Designing a nanobody against Enterococcus DhaM

The target is DhaM, the phosphoryl donor subunit of Enterococcus dihydroxyacetone kinase: MNGILLVSHSKKITDGLKEMIEEMIGTDSKASIYSLGGMEDGRLGTSATKILDGIQECKDFRNIFIFCDIGSAVLSAEVAIEMASEELLKKIMLIDAPLVEGAFTVSVQASVMNSKEDILKDILSYY

The starting binder is a nanobody (VHH): QVQLVESGGGVVQTGDSLMLSCTVSGHISSYYIDGWFRQTPRKQREFVAAIRSKGGPTIYGNSVKGRFTVSRDNAKNMVYLRMNSLKPEDTAVYFCAVYGRKKERGVRHGRETYWGQGTQVTVSS

Structure prediction before any mutation:
């Protein structure tokens, strides 16, 4: 299993992106998509606690890929990663790719692959 | 080597203000984040505030947003936490931390974290 964590100031953005990705890859794939945008109560903003909870839901996964839009979303993700256990850190990759394009590309590969090197091949060649 | 020393803790009354400082010595590379965390005996370490070491946006924990302000003085390599409208539930040991991770071709992974020893803040009712 691979975790795909979507972070933005807007819950609606990450909910919509999750739905679009799941239409493409299905919900019974190797990739699990997590909508982590917005605050805990759904208001605009970012929450490091919400992101950390998403990371912890993926504790038994092989890889955890995090995608952010910009600005304080990246900072919130970085704080959440700092709060994560040492064991989880080995699995976490924060990807400096555009949220929509990056999450789609990685989700397609992660839906059928286990190796982070194979999953990230297209992203690494692009950047 | 990087070393962090907190100061400014103490005993104050509900409603008071207090400023914590963190002196950061040593060289810190790009992508480091300066953060404040707090710990009580019965709870896991709680995130308080963070700011990037080169400047940029700040973020706050839900319980302190609107009351606390994190800032830094890049010339002195110091990080500050101004705490206003203190409540008894803010009583904790406050830790300064700096951290970053390796970045390879747009992928950030791992981490390198430095923690201070902590400074006690006690808020009386």
């Amino acid at each position: 299993m691979n975790g795909i964590l979507l972070v933005s100031h807007s819950k609606k953005i990450t909910d919509g992106l999750k739905e679009m990705i799941e239409e493409m890859i299905g919900t019974d794939s190797k990739a699990s998509i997590y909508s982590l945008g917005g605050m805990e109560d759904g208001r605009l903003g970012t929450s490091a606690t919400k992101i950390l909870d998403g990371i912890q839901e993926c504790k038994d996964f092989r890889n955890i890929f995090i995608f952010c839009d910009i600005g304080s979303a990246v900072l919130s993700a970085e704080v959440a990663i700092e709060m994560a256990s040492e064991e989880l850190l080995k699995k976490i990759m924060l990807i400096d790719a555009p949220l929509v394009e990056g999450a789609f590309t990685v989700s397609v590969q992660a839906s059928v692959m286990n190796s982070k090197e194979d999953i990230l091949k297209d992203i690494l060649s692009y950047y | 080597q990087v070393q962090l020393v907190e100061s400014g803790g103490g005993v104050v009354q509900t409603g008071d203000s207090l400023m914590l400082s963190c002196t950061v010595s040593g060289h810190i590379s790009s992508y480091y984040i300066d953060g404040w965390f707090r710990q009580t005996p019965r709870k896991q370490r709680e995130f308080v505030a963070a700011i990037r070491s080169k400047g940029g946006p700040t973020i706050y924990g839900n319980s302190v947003k609107g009351r606390f302000t994190v800032s830094r003085d890049n010339a002195k390599n110091m990080v500050y936490l101004r705490m206003n409208s203190l409540k008894p539930e803010d009583t904790a040991v406050y830790f300064c931390a700096v951290y970053g991770r390796k970045k390879e071709r747009g992928v950030r992974h791992g981490r390198e974290t430095y923690w201070g020893q902590g400074t006690q803040v006690t808020v009386s009712s």

The site on DhaM includes a helical stretch where nonpolar L75, V79, I81 and M83 mix with acidic E78 and E82. Nearby lie a strand carrying M93, L94 and I95, the loop residue D96, and another helix bearing L120, I123 and L124.

Every structure and change in binding described here is computed, and none is measured. Residues are numbered sequentially along each chain, without an antibody numbering scheme. Each round makes its swaps in the parent, the best nanobody so far.

Round 1. What do K103L and T113W do in CDR3, the nanobody's third binding loop?

Prediction: The pair underperforms in silico and is dropped. Leucine removes a positive charge, and tryptophan puts a large ring in place of a small polar group. Neither this variant nor the starting design can be placed reliably on DhaM, so contacts cannot explain the result.

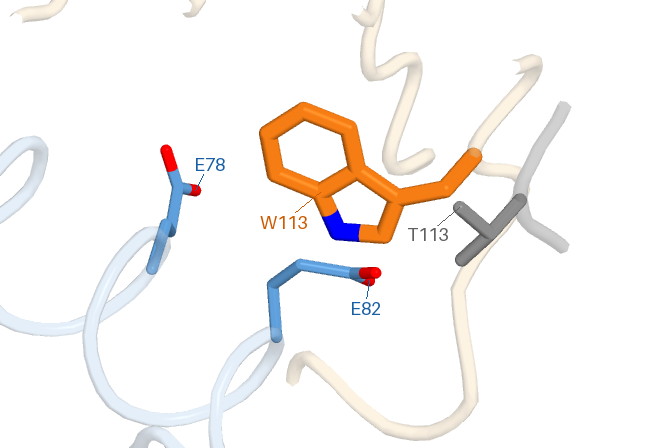
T113W is shown with target E78 and E82, with the old side chain gray, the new one orange and the target's residues blue. Only one of the repeated predictions is pictured each time, with dashes for its possible hydrogen bonds; some don't hold up in repeat predictions, and the text doesn't count them.

Round 2. How does E104I, also in CDR3, compare with the parent?

Prediction: It underperforms in silico, so E104 stays. Shedding a negative charge might seem sensible against an acidic site, but the binding geometry remains uncertain and offers no reason for the loss.

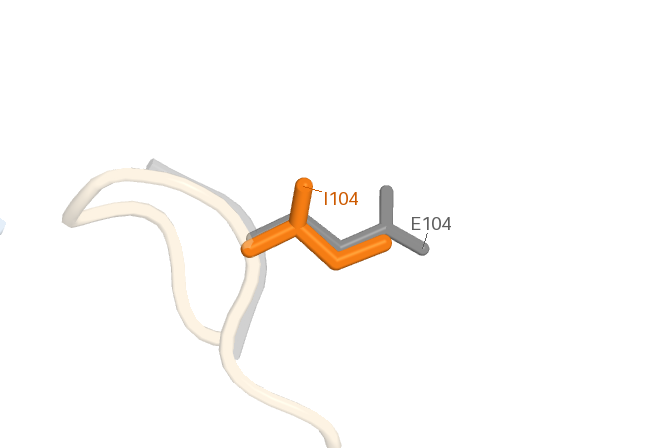
E104I is shown, with no target residue near enough to draw.

Round 3. What follows from the CDR3 swap V107I?

Prediction: The variant roughly ties the parent in silico and is not kept. Isoleucine adds one carbon to an already branched, nonpolar side chain, and the nanobody still has no dependable placement.

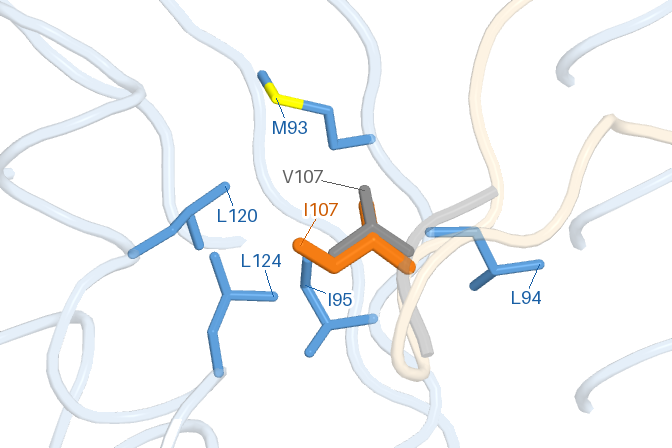
V107I is shown with target M93, L94, I95, L120 and L124.

Round 4. What happens when Y99D trades an aromatic ring in CDR3 for a short acid?

Prediction: This swap underperforms in silico and is discarded. A negative charge could be unwelcome at an acidic site, though without a trustworthy complex that is conjecture.

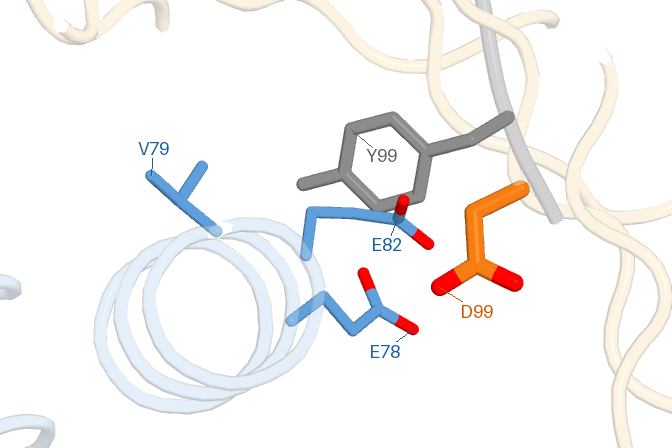
Y99D is shown with target E78, V79 and E82.

Round 5. How does CDR3 respond to two lysines, Y99K and T113K?

Prediction: Together they underperform in silico, leaving the parent unchanged. The orientation on DhaM is still unresolved, and adding charge opposite to the site's is not sufficient here.

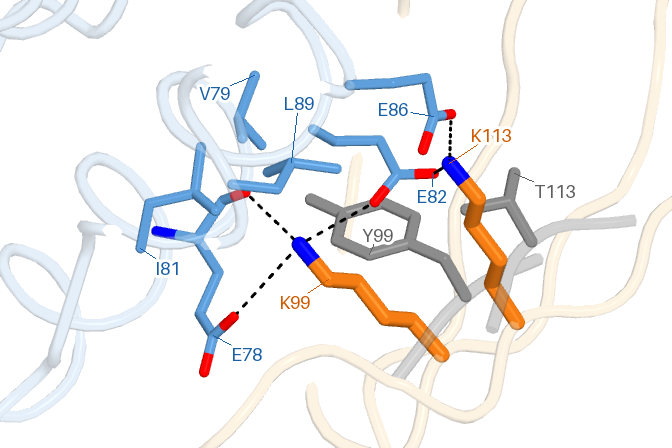
Y99K and T113K are shown with target E78, V79, I81, E82, E86 and L89.

Round 6. What about R101K with T113N, both in CDR3?

Prediction: The combination underperforms in silico and is set aside. Position 101 stays positive and 113 stays polar, and there are no reliable contacts to show which swap matters.

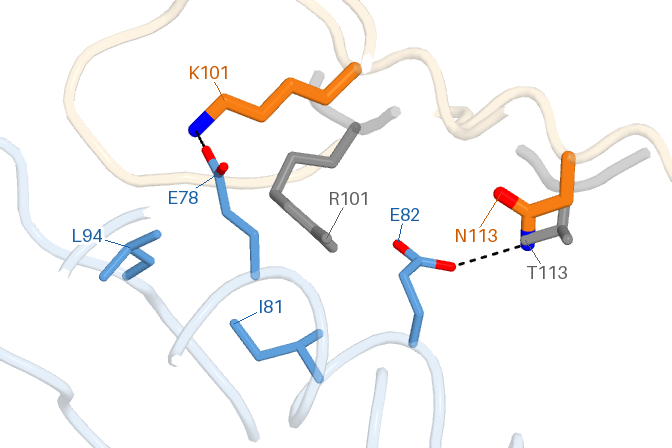
R101K and T113N are shown with target E78, I81, E82 and L94.

Round 7. What comes of pairing I59L in CDR2 with Y99K in CDR3?

Prediction: In silico, this design underperforms, and the parent stands. Both variants carrying K99 have lost, which casts suspicion on that lysine, but neither tests it alone or yields a credible interface.

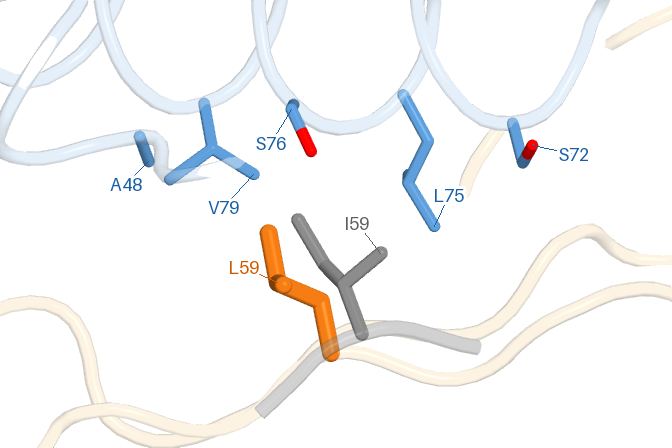
I59L is shown with target A48, S72, L75, S76 and V79.

Round 8. How do the CDR3 swaps R101K and V107P fare?

Prediction: They underperform in silico, and neither is retained. Proline restricts the backbone and removes its amide hydrogen, which might disturb the loop, but the complex is too uncertain to tell.

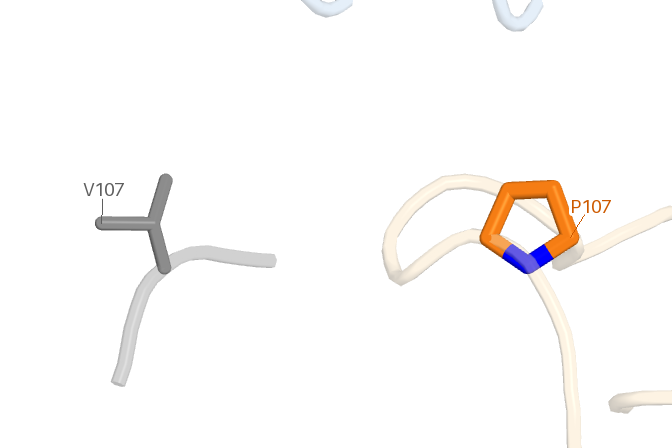
V107P is shown with the old binder laid onto the new pose and no target residue near enough to draw.

Round 9. What does R101W, an aromatic in place of a CDR3 arginine, do?

Prediction: It outperforms the parent in silico and is carried forward. The nanobody now has a well-defined placement, with W101 resting against target E78 and I81. Despite the nearby acids, this spot seems to suit an uncharged side chain that can cover isoleucine and the carbon stem of glutamate.

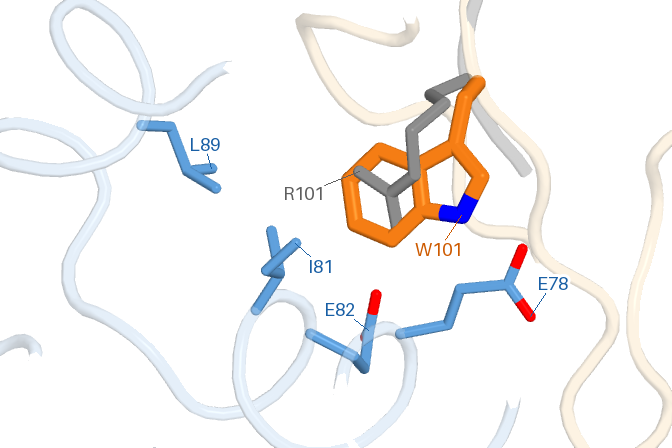
R101W is shown with target E78, I81, E82 and L89.

Round 10. What happens when Y99F and V107I enter CDR3 together?

Prediction: The pair outperforms the parent in silico by a wide margin, and both swaps are kept. Y99 lay against target E82, while F99, lacking the hydroxyl, also meets nonpolar V79. V107 touched target M93, I95 and L120, while I107 keeps M93 and I95 and exchanges L120 for L124.

Better nonpolar fit is a plausible reason. V107I alone made little difference in round 3, but that was on another parent, so neither swap can claim the gain.

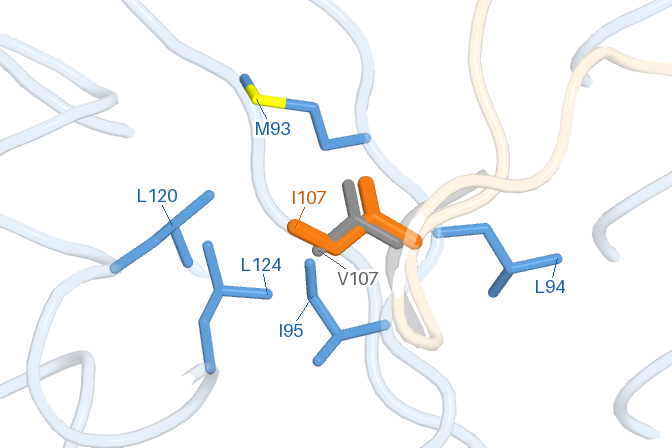
V107I is shown with target M93, L94, I95, L120 and L124.

Round 11. How does W101Y, one aromatic for another in CDR3, compare?

Prediction: Tyrosine outperforms tryptophan in silico, giving a new parent. Y101 preserves the packing against target E78 and I81 and adds hydrogen bonding to the backbone of E78 and E82. Its slimmer ring or its hydroxyl may account for the gain, which comes even though the nanobody's P57 loses touch with target G71.

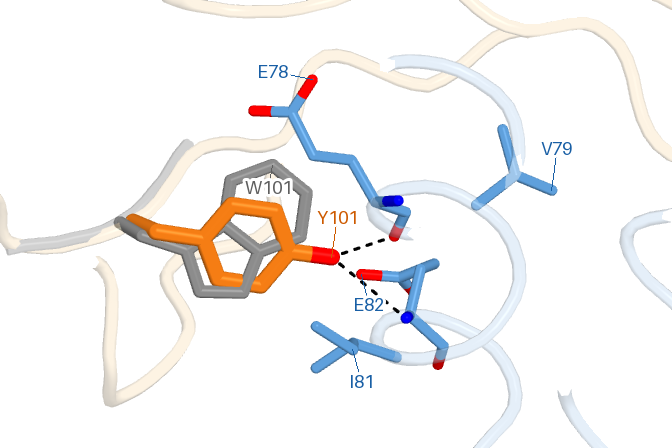
W101Y is shown with target E78, V79, I81 and E82.

Round 12. What is the effect of Y101I with R111K, both in CDR3?

Prediction: The design comes out about level in silico, so the parent keeps Y101 and R111. I101 still meets target E78 and I81, without tyrosine's hydrogen bonds. R111 bonded to the backbone of target I81, E82 and A84 and formed a salt bridge with E86. K111 directs both kinds of interaction at E82, while retaining the packing on E82 and L89.

The contacts do not explain why losing hydrogen bonds costs so little. Packing may matter most at 101, or the swaps may offset each other.

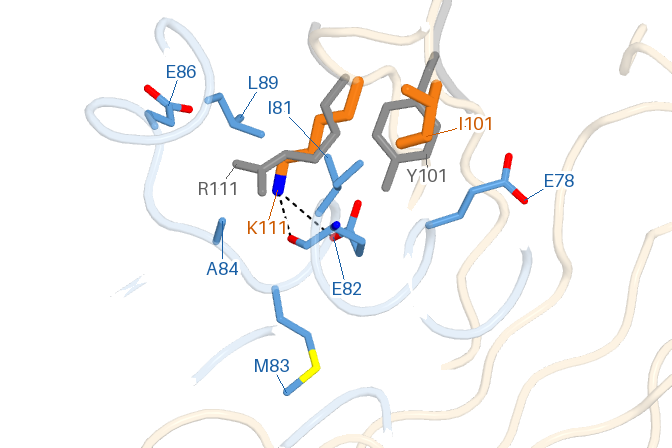
R111K and Y101I are shown with target E78, I81, E82, M83, A84, E86 and L89.

Round 13. What follows when G110Q gives a CDR3 glycine a polar side chain?

Prediction: The swap underperforms in silico, and glycine stays. G110 only grazed target L89, and Q110 finds no lasting partner. Elsewhere, the nanobody's F99 loses target V79, Y101 loses I81, and N62 loses its hydrogen bond to E40. New contacts from nanobody F37, P57 and N62 to target M83, G71 and M39, respectively, apparently do not compensate. Glycine may permit a loop shape that seats its neighbors well.

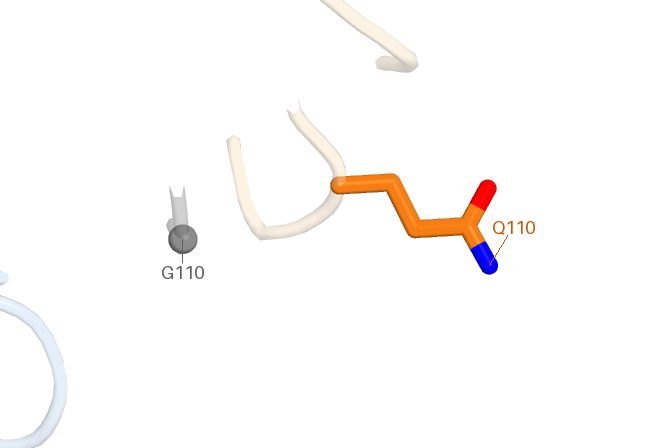
G110Q is shown with the old binder laid onto the new pose and no target residue near enough to draw.

Round 14. How do P57I in CDR2 and G106L in CDR3 fare together?

Prediction: This design outperforms the parent in silico and replaces it. Where P57 touched target S72, I57 spans G71, S72 and L75. L106 keeps glycine's backbone hydrogen bond with target D96 and lays its side chain against D96, I123, L124 and Y127.

Nearby, the nanobody's R105 gains a hydrogen bond to the backbone of target Y127, I107 reaches L120, and R108 settles against D96. Burying more nonpolar surface probably helps, although the share of each swap is unknown.

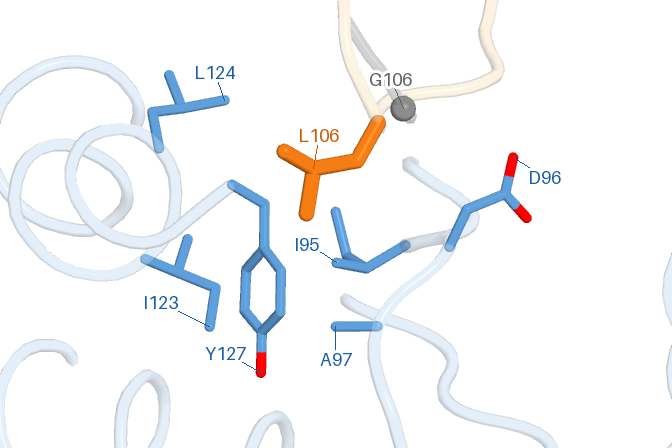
G106L is shown with target I95, D96, A97, I123, L124 and Y127.

Round 15. What do R52S in CDR2 and Y101W in CDR3 do?

Prediction: The two underperform in silico and are dropped. R52 formed a salt bridge with target E78, whereas S52 merely brushes L75. W101 still touches E78 but lacks tyrosine's hydrogen bonds and its contact with I81. The nanobody's R111 also loses a salt bridge with target E82, while its A50 and I59 gain contact with L75 and S72, respectively. Poorer pairing with the acidic helix is a likely cause. Round 11 already favored tyrosine over tryptophan, so the cost of R52S itself is unclear.

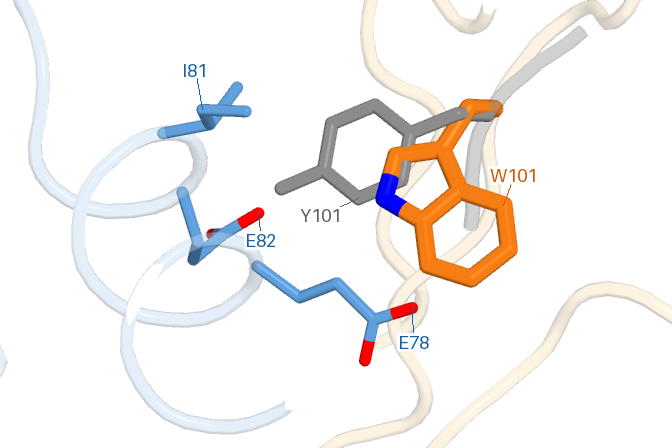
Y101W is shown with target E78, I81 and E82.

The best design overall comes from round 14. It carries P57I, Y99F, R101Y, G106L and V107I, far outperforms the start in silico, and has a confidently modelled interface.

Its sequence is: QVQLVESGGGVVQTGDSLMLSCTVSGHISSYYIDGWFRQTPRKQREFVAAIRSKGGITIYGNSVKGRFTVSRDNAKNMVYLRMNSLKPEDTAVYFCAVFGYKKERLIRHGRETYWGQGTQVTVSS

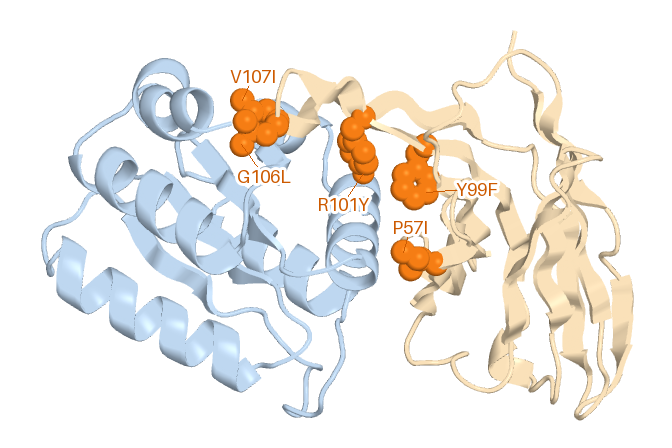
The whole final complex is shown with the target pale blue, the binder pale orange and the side chains that differ from the start as orange spheres.

For DhaM, the predictions favor a binder that covers two nonpolar patches. Along target residues 71 to 83, that means aliphatic side chains at nanobody positions 33, 57 and 59, phenylalanines at 47 and 99, and an uncharged packing residue at 101, where single swaps rank tyrosine above tryptophan and tryptophan above arginine. Over target M93, I95 and the helix bearing L124, it means branched nonpolar residues at 106 and 107, with the backbone of nanobody L106 and R108 hydrogen-bonded to that of target D96 and L94.

The favored design also gives the target's acids specific partners. Nanobody R52 and R108 pair with E78, K103 and R108 with D96, and R111 with E82 and E86, while N62 and T113 hydrogen-bond to E40 and E82, respectively. The predictions discourage aspartate at 99, isoleucine at 104 and glutamine in place of G110. More tentatively, since these were tried only alongside other swaps, they argue against lysine at 99, proline at 107, and replacing R52 or T113.